Target: MTEPLPTYHTDEMPSEPERAFLTHWHQLASGYPEPLCQENGGELLFATEVGRKFRFDFAWPKLRVAVEIDGGQWKSKGGRHARDTDREKHNCAVSLGWYVLRYSPEMVESDPVRMIREVVSLLKRRLDE
Starting binder: NPEIAGLRNLRRQTRAMLPDLAARVARSGRFTKDFRDEHEFLTPALAQLEKLEREAVARWRANGGQ

Folding the sequences together gives this model.
């Protein structure tokens, strides 16, 4: 008996940098697969098989590619515990075979074309494999 | 109009990457797959931005402009 990984919508609004990422995706990469995210099918819970509730901001699950908008800046600016949780999440993703690109809100705002090109390049590498 | 200005800025940034790519190819001396893939991203991205800008200008004019 197999249950798929849950995807879900939340009633919470995505952050402005996350909204900006998706806007730029549609402006620059409209011919490429849509990511799972709050505005499209829900954020992927990628670690349920190991009993963790970590999510990606944007995911292309078939290609094992994810994008994180630096959640530490928006979720917690506090101490060592918050930074260690972020490291745990990243290590978990790598251990489960994910390729993760990380961007700050400042990168989304100042250099969106480079950001989207980097994501597209990674997707293309995965598609060609 | 902030939508039009934003699209023009993205188009400008995207267009500028083509001569930058050409310069990087010249320095490398090889037109590798990675350079080709970058070109294949930039060309349709630029076309899409030009289309979106035209559509945004048309909507702006239909609403009285300015």
């Amino acid at each position: 008996m197999t249950e798929p990984l849950p995807t879900y919508h939340t009633d919470e609004m995505p952050s402005e940098p996350e909204r900006a990422f998706l806007t730029h995706w549609h402006q620059l990469a409209s011919g490429y697969p849509e990511p799972l995210c709050q505005e499209n099918g829900g954020e992927l819970l990628f670690a349920t098989e190991v009993g963790r509730k970590f999510r990606f901001d944007f995911a292309w699950p078939k290609l094992r590619v994810a994008v994180e908008i630096d959640g530490g800046q928006w979720k917690s600016k506090g101490g060592r515990h918050a930074r260690d949780t972020d490291r745990e999440k990243h290590n978990c993703a790598v251990s489960l075979g994910w390729y993760v690109l990380r961007y700050s809100p400042e990168m989304v705002e100042s250099d969106p074309v480079r950001m989207i090109r980097e994501v597209v390049s990674l997707l293309k590498r995965r598609l060609d494999e | 109009n902030p939508e039009i200005a934003g699209l023009r800025n993205l188009r400008r940034q995207t267009r500028a990457m083509l001569p930058d790519l050409a310069a990087r190819v010249a320095r490398s001396g090889r037109f590798t797959k990675d350079f080709r893939d970058e070109h294949e991203f930039l060309t349709p991205a630029l076309a899409q931005l030009e289309k979106l800008e035209r559509e945004a200008v048309a909507r702006w004019r239909a609403n009285g402009g300015q």

The target is a DUF559 domain-containing protein, and the binder is a 66-residue minibinder that laid two helices against it. The site combines a helix ending around His24 to Leu28, the loop after it (Ala29, Ser30, Tyr32), and a long helix running from Pro112 to Asp128. Leu28, Val113, Ile116 and Val120 offer a greasy surface. Arg114, Arg117, Lys124 and Arg125 make much of the rest positively charged, with Asp128 as an acidic exception.

In the starting design, binder helix 1 contributed Leu10 and Met17. Helix 2 contributed Phe41, Ala45, Leu49 and Leu52, plus the charged residues Lys33, Asp34, Asp37, Glu38 and Glu40. Each effect on binding is a computational call, based on how a structure prediction model rated the interface; the poses are computed too, and nothing here was measured. Each mutant was compared with the working design, the best one so far.

## Trial 1: L10T/E38Y/F41D

Leu10 lay against the target's His24 and Pro112, and Glu38 against Arg117. Phe41 filled a pocket formed by Leu28, Ile116, Arg117 and Val120. The mutant put a small polar residue, an aromatic and an acid in their places.

The calculation strongly disfavored it, and the working design stayed as it was. The model gave no pose firm enough to read new contacts from. A likely reason is that a charged Asp41 is a poor match for a greasy pocket, though the three changes were not separated.

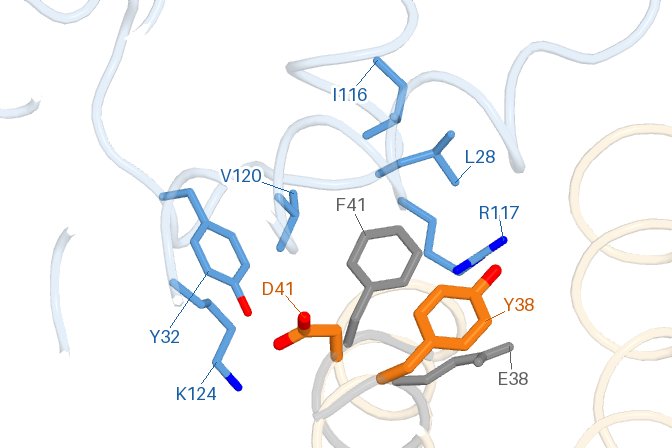
Close-up of F41D and E38Y near the target's Leu28, Ile116, Arg117 and Val120, with the old side chains gray, the new ones orange and the target's residues blue. Here and below, any dashes link polar atoms that lie close in one sampled model; the text goes by what most predictions agree on, which may be fewer bonds.

## Trial 2: Q13R/Q48H

Both glutamines sat at the edge of the interface without firm contacts, Gln13 near Ser110 to Val113 and Gln48 near His26, Gln27 and Ser30.

The mutant was predicted to bind about as well as the working design, which was kept. Arg13 hydrogen-bonded to the backbone of Ser110 and lay on Pro112, while His48 hydrogen-bonded to the backbone of Gln27. Leu10 moved off Pro112 and onto Gln27 and Leu28. The new polar contacts may have been offset by that shift.

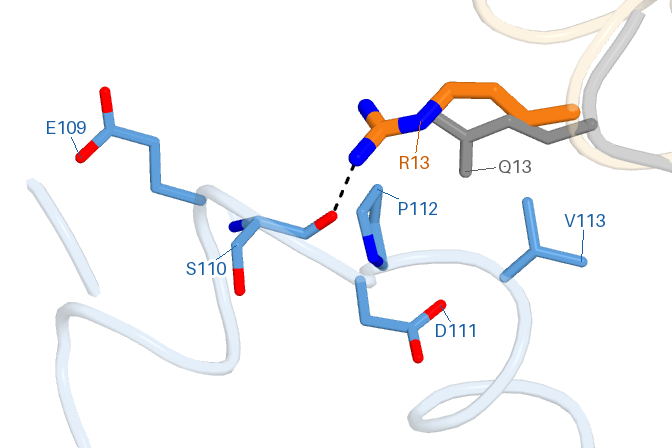
Close-up of Q13R beside the target's Ser110, Asp111, Pro112 and Val113.

## Trial 3: L7H/Q48H/L52P

Leu7 was only loosely near the target's Gln27, Gln48 was at the rim as before, and Leu52 rested on Gln27 from helix 2.

This mutant was predicted to destabilize the complex severely, so nothing was carried forward. Its pose was too uncertain to interpret. Because Q48H had been neutral in the previous trial, suspicion falls on the other two changes. Proline tends to disrupt a helix, which makes L52P a plausible culprit.

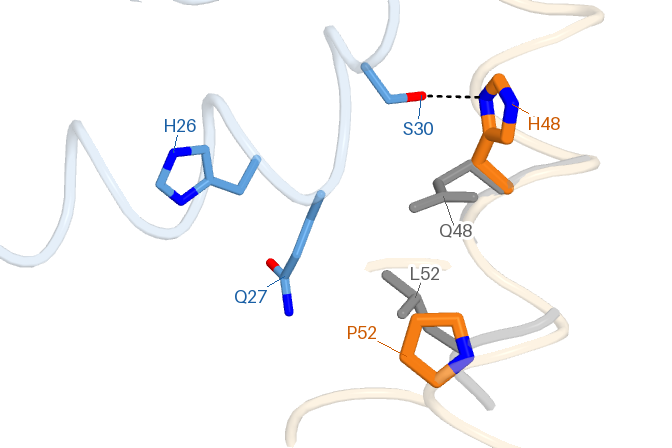
Close-up of Q48H and L52P near the target's His26, Gln27 and Ser30.

## Trial 4: L10F/F41H

Here Leu10, on His24 and Pro112, became a larger aromatic. Phe41, in the pocket of Leu28, Ile116, Arg117 and Val120, became a more polar one.

A large predicted loss followed, and the working design did not change. The model could not settle on a pose. Histidine keeps a ring but is more polar than phenylalanine, which may suit this greasy pocket less well; the effect of L10F cannot be split off.

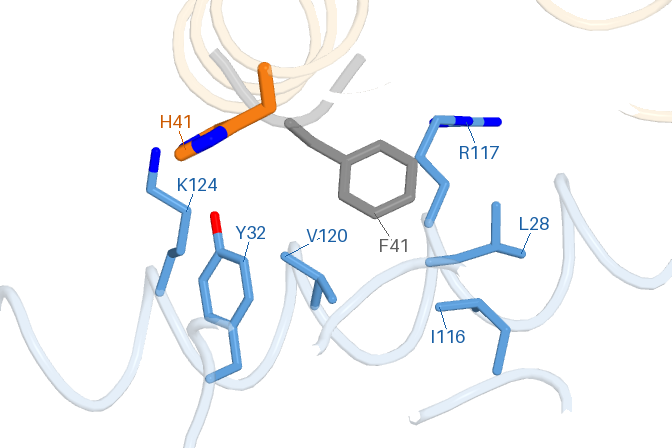
Close-up of F41H among the target's Leu28, Ile116, Arg117 and Val120.

## Trial 5: L49V/E50L

Leu49 lay on the target's Gln27 and Leu28. Its neighbor Glu50 had no steady contact. The mutant shortened the first side chain and made the second greasy.

It was predicted to stabilize the complex, by a plain margin, and both changes entered the working design. Val49 touched Gln27 and Leu28 more lightly than leucine had, and Leu50 still met nothing. Elsewhere, Leu10 gained contact with Gln27, and Gln13 lay on Val113 and hydrogen-bonded to the backbone of Ser110. A slightly better seating of helix 1 might explain the gain, but the contacts do not say which change caused it.

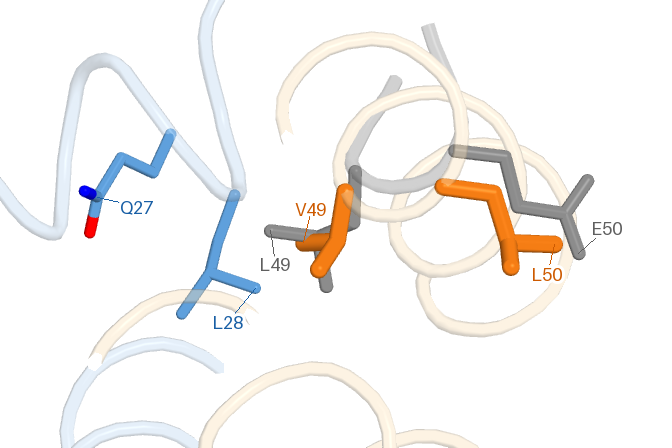
Close-up of L49V and E50L near the target's Gln27 and Leu28.

## Trial 6: L10F/R24K/K33M

Leu10 now touched Gln27 and Pro112. Arg24 had no steady contact, and Lys33 formed a salt bridge with the target's Asp128.

The calculation marked this mutant down heavily, and it was dropped. No reliable contacts could be read from the model. Methionine carries no charge, so K33M would give up the pairing with Asp128; that may have contributed, alongside the bulkier residue at position 10.

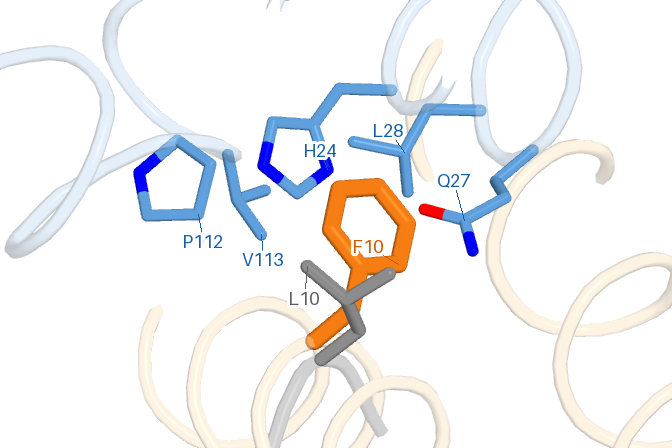
Close-up of L10F near the target's His24, Gln27, Leu28 and Pro112.

## Trial 7: L10K/Q13N/D34E

Leu10 rested on Gln27 and Pro112. Gln13 lay on Val113 and hydrogen-bonded to the backbone of Ser110, and Asp34 formed a salt bridge with Arg125.

Again the predicted destabilization was large, and the working design stood. The pose was not trustworthy enough to show what the new residues did. D34E preserved the negative charge, so the more obvious mismatch is a charged lysine in place of greasy Leu10, though this remains an inference.

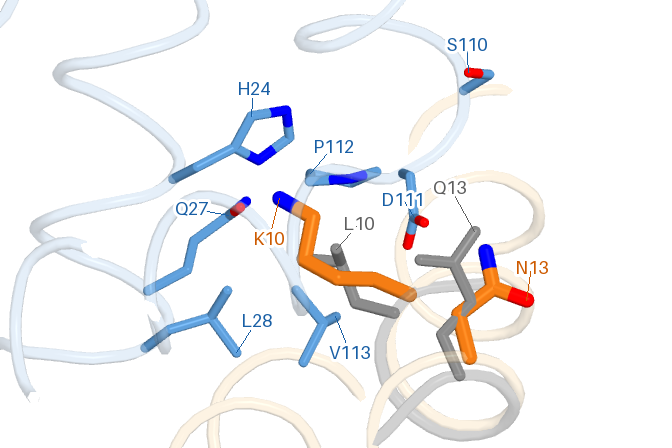
Close-up of L10K and Q13N near the target's Gln27, Ser110, Pro112 and Val113.

## Trial 8: K33R/D37K

Lys33 paired with the target's Asp128. Asp37 paired with Lys124 and lay along it, but also sat close to Asp128, a like charge.

The mutant was strongly disfavored and set aside. This time the new contacts were readable: Arg33 had no steady contact, while Lys37 took over the salt bridge with Asp128. The pairing with Lys124 was gone. Reversing the charge at position 37 probably cost more there than it gained at Asp128.

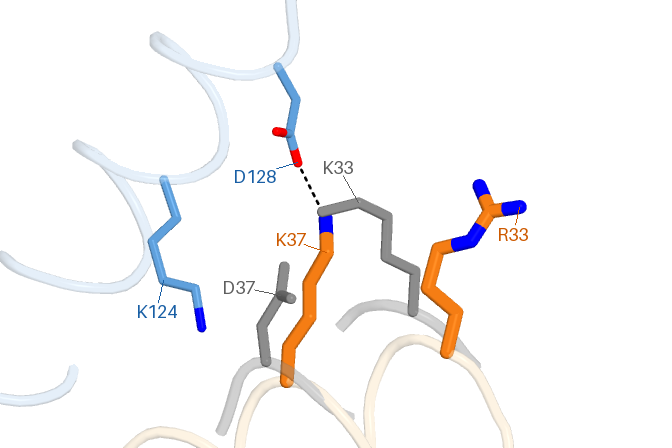
Close-up of K33R and D37K near the target's Lys124 and Asp128.

## Trial 9: M17D/Q48K

Met17 lay on Val113 and Arg117. Gln48 hydrogen-bonded to Ser30 and to the backbone of His26.

The prediction was much poorer than for the working design, which was retained. Without a confident pose, neither new residue's contacts are known. Swapping a greasy methionine for a charged aspartate beside Val113 is one likely cause, but Q48K was never tested apart from it.

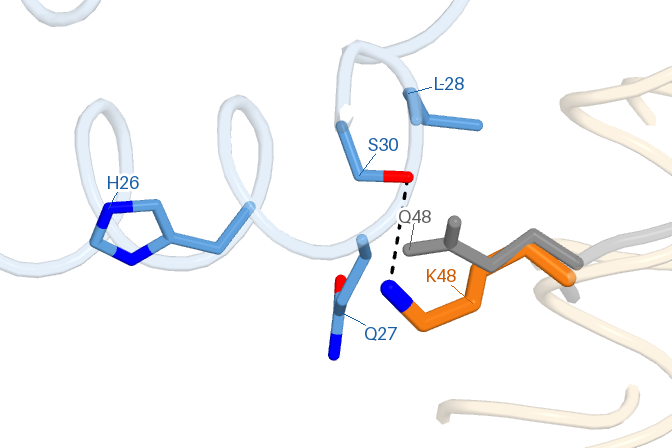
Close-up of Q48K near the target's His26, Gln27 and Ser30.

## Trial 10: Q13N/Q48N/L52W

Gln13 held Val113 and the Ser110 backbone, Gln48 held Ser30 and the His26 backbone, and Leu52 lay on Gln27.

The mutant was predicted to destabilize the complex, clearly but less drastically than many others, and was not adopted. Asn13 came only loosely near Asp111, Asn48 hydrogen-bonded to the backbone of Gln27, and Trp52 covered Gln27 and Leu28. The binder shifted, and Met17 lost Val113 while Glu40 lost its salt bridge with Lys124. Bulky Trp52 may have forced the shift.

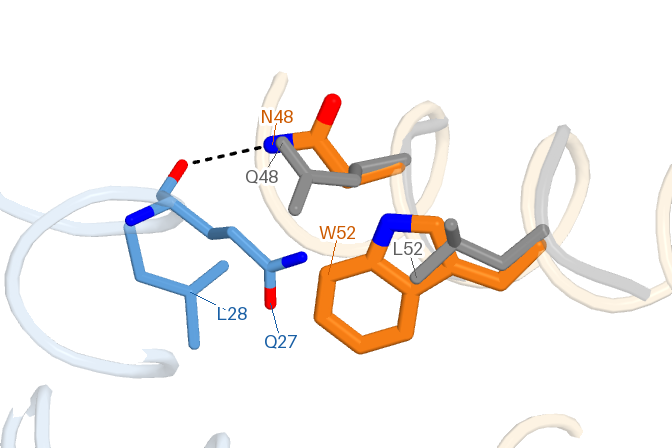
Close-up of Q48N and L52W near the target's Gln27 and Leu28.

## Trial 11: D37N/E38D/E40L

These three acids faced the basic side of the site. Asp37 and Glu40 paired with Lys124, and Glu38 with Arg117.

The complex was predicted to be far less stable, so the acids stayed. No new contacts could be assigned. Two of the three changes removed a negative charge opposite Lys124, which is the simplest explanation; E38D kept its charge but shortened the side chain.

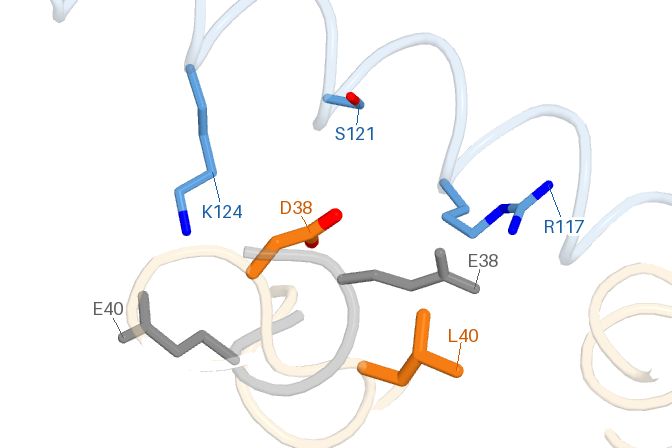
Close-up of E38D and E40L near the target's Arg117 and Lys124.

## Trial 12: P44A/Q48N/A62R

Pro44 and Ala62 had no steady contact with the target. Gln48 hydrogen-bonded to Ser30 and the His26 backbone.

This combination was favored by the calculation, a plain improvement, and all three changes joined the working design. Asn48 hydrogen-bonded to the backbone of Gln27, while Ala44 and Arg62 touched nothing. Phe41 gained contact with Tyr32, yet Asp37 and Glu40 lost their salt bridges with Lys124. Alanine suits a helix better than proline, which may have helped. Asn48 had made the same bond in the disfavored trial 10 mutant, so it cannot be given the credit.

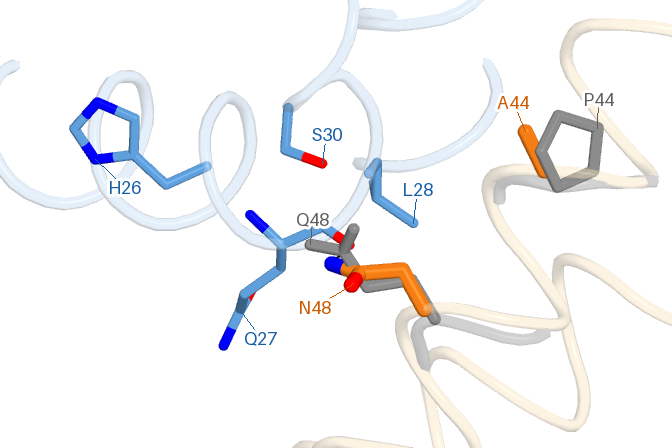
Close-up of P44A and Q48N near the target's His26, Gln27, Leu28 and Ser30.

## Trial 13: A23E/H39D

Ala23 and His39 both lacked steady contact with the target. The mutant made each of them acidic.

The calculation saw no real difference, and the working design was kept. Neither new acid reached the target, and the only shift was that Met17 now also touched Arg117. Changes that stay clear of the interface would be expected to matter little.

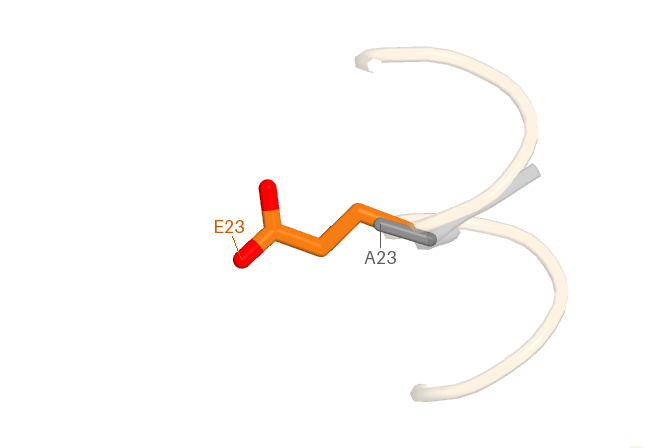
Close-up of A23E, with no target residue near enough to be drawn.

## Trial 14: L10W/D34E

Leu10 lay on Gln27 and Pro112, and Asp34 formed a salt bridge with Arg125.

The mutant was predicted to bind far less well and was discarded. Trp10 lay on His26 and Gln27 but lost Pro112, and Glu34 paired with Arg117 instead of Arg125. The whole pose moved, costing Gln13 its hold on Val113 and Met17 its hold on Arg114. Tryptophan is probably too large for the space leucine occupied, although D34E may have played a part.

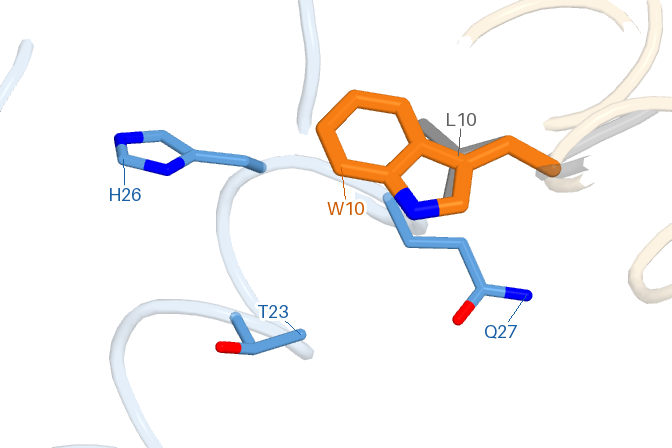
Close-up of L10W near the target's His26 and Gln27.

## Trial 15: A16R/F35D/H39D

None of these three binder residues had steady contact with the target, so the mutant altered charge and greasiness away from the interface.

Its predicted binding was on a par with the working design, which did not change. Arg16, Asp35 and Asp39 all stayed clear of the target. Met17 lost Arg114, and Arg24 was no longer crowded against Arg117, a like charge. These small shifts seem to have had little net effect.

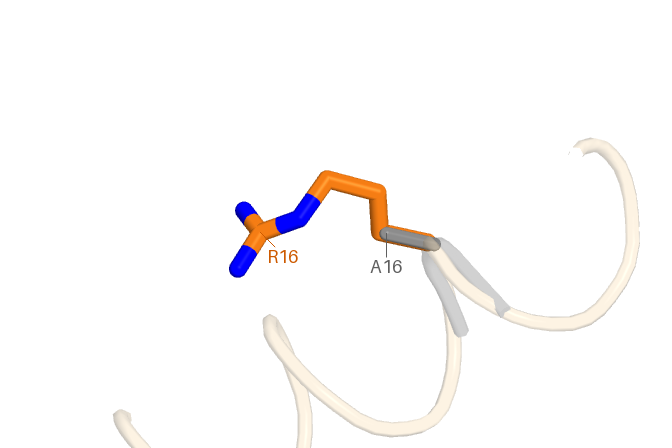
Close-up of A16R, with no target residue near enough to be drawn.

## Trial 16: L7F/R24D/F41L

Leu7 was loosely near Gln27, and Arg24 sat close to the like-charged Arg117. Phe41 touched Leu28, Ala29, Tyr32, Ile116, Arg117 and Val120.

A severe loss was predicted, and none of the changes was kept. The new contacts could not be determined. Leucine is greasy but smaller than phenylalanine and has no ring, so it may have left the pocket underfilled; the other two changes could also have contributed.

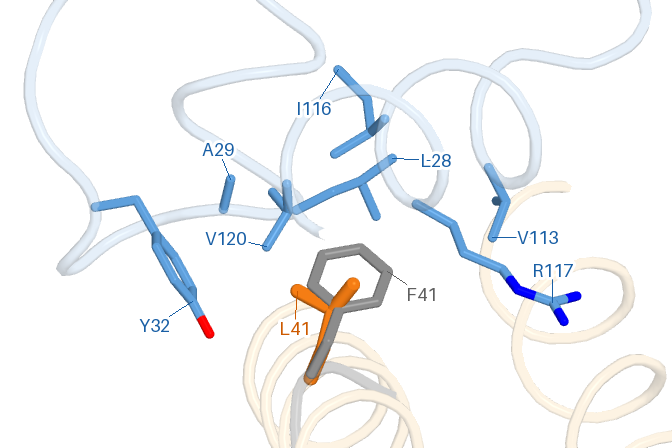
Close-up of F41L among the target's Leu28, Tyr32, Ile116, Arg117 and Val120.

## Trial 17: L7Y/R24Q/K33V

Leu7 and Arg24 were placed as in the previous trial. Lys33 paired with Asp128, though it also sat near Lys124, a like charge.

The calculation came out heavily against the mutant, leaving the working design in place. Its pose was too unsure to interpret. Valine cannot form a salt bridge with Asp128, a probable cost, but the three changes were not tested singly.

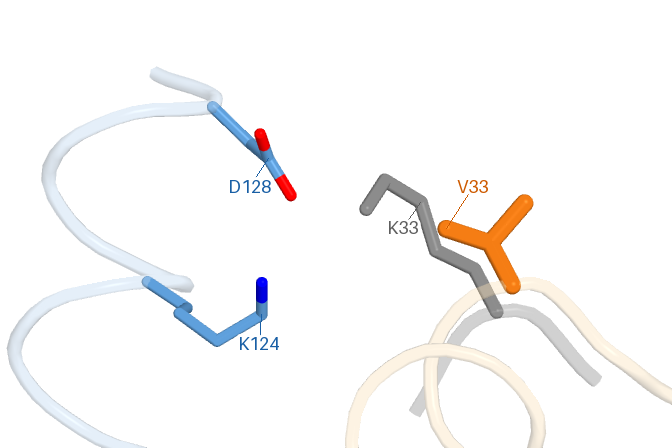
Close-up of K33V near the target's Lys124 and Asp128.

## Trial 18: T14I/F41Q

Thr14 was only lightly in contact with Leu28 and Val113, while Phe41 still filled its pocket between the two target helices.

The mutant was predicted to destabilize the complex strongly and was rejected. No dependable pose emerged. Glutamine is polar and lacks the aromatic ring, so it probably suits the greasy pocket poorly, though T14I was changed at the same time.

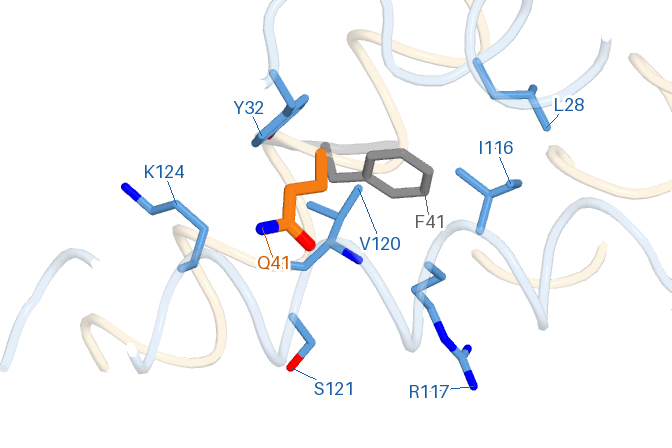
Close-up of F41Q among the target's Leu28, Tyr32, Ile116, Arg117 and Val120.

## The best design

The best design overall was the mutant from trial 12, which carries P44A/Q48N/L49V/E50L/A62R relative to the start. It was predicted to bind far better than the starting design.

Final binder: NPEIAGLRNLRRQTRAMLPDLAARVARSGRFTKDFRDEHEFLTAALANVLKLEREAVARWRRNGGQ

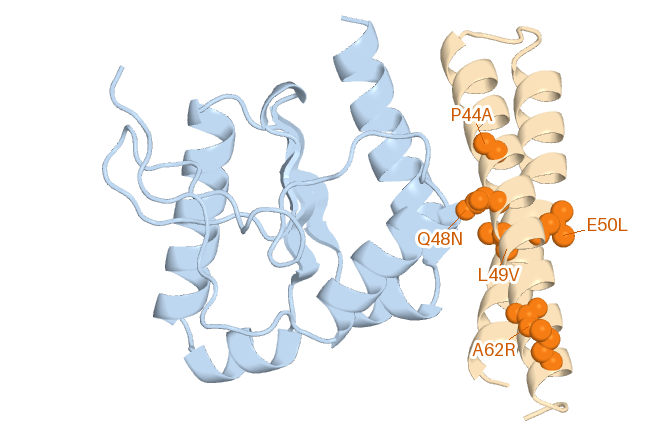
The whole final complex, with the target pale blue, the binder pale orange and the side chains that differ from the start shown as orange spheres.

## What this target wants from a binder

The predictions favor a large, greasy aromatic at binder position 41, set among Leu28, Tyr32, Ile116 and Val120. Aspartate, histidine, leucine and glutamine there all came with large losses, always alongside other changes. Position 10 favors leucine against Gln27 and Pro112: threonine, lysine, phenylalanine and tryptophan all appeared in strongly disfavored mutants. Met17, on Val113 and Arg114, also looks best left greasy, on the evidence of one combined trial.

Helix 2 should keep acids facing the basic residues: Asp34 toward Arg125, Asp37 beside Lys124 and Glu38 on Arg117. The salt bridges to Lys124 are not all essential, since the best design lost two of them. Lys33 suits Asp128, and arginine, methionine and valine there all fell in poor combinations.

Position 48 suits a small polar residue that can reach the backbone of Gln27. Histidine was neutral there, and asparagine appeared in both a better and a worse mutant. Valine at 49 is acceptable, and Leu52 is best not replaced by proline or tryptophan. Positions 16, 23, 35 and 39 face away from the target and tolerated change. Above all, the predictions advise against polar or charged residues in the greasy pocket, oversized ones at position 10, and loss of negative charge opposite the basic helix.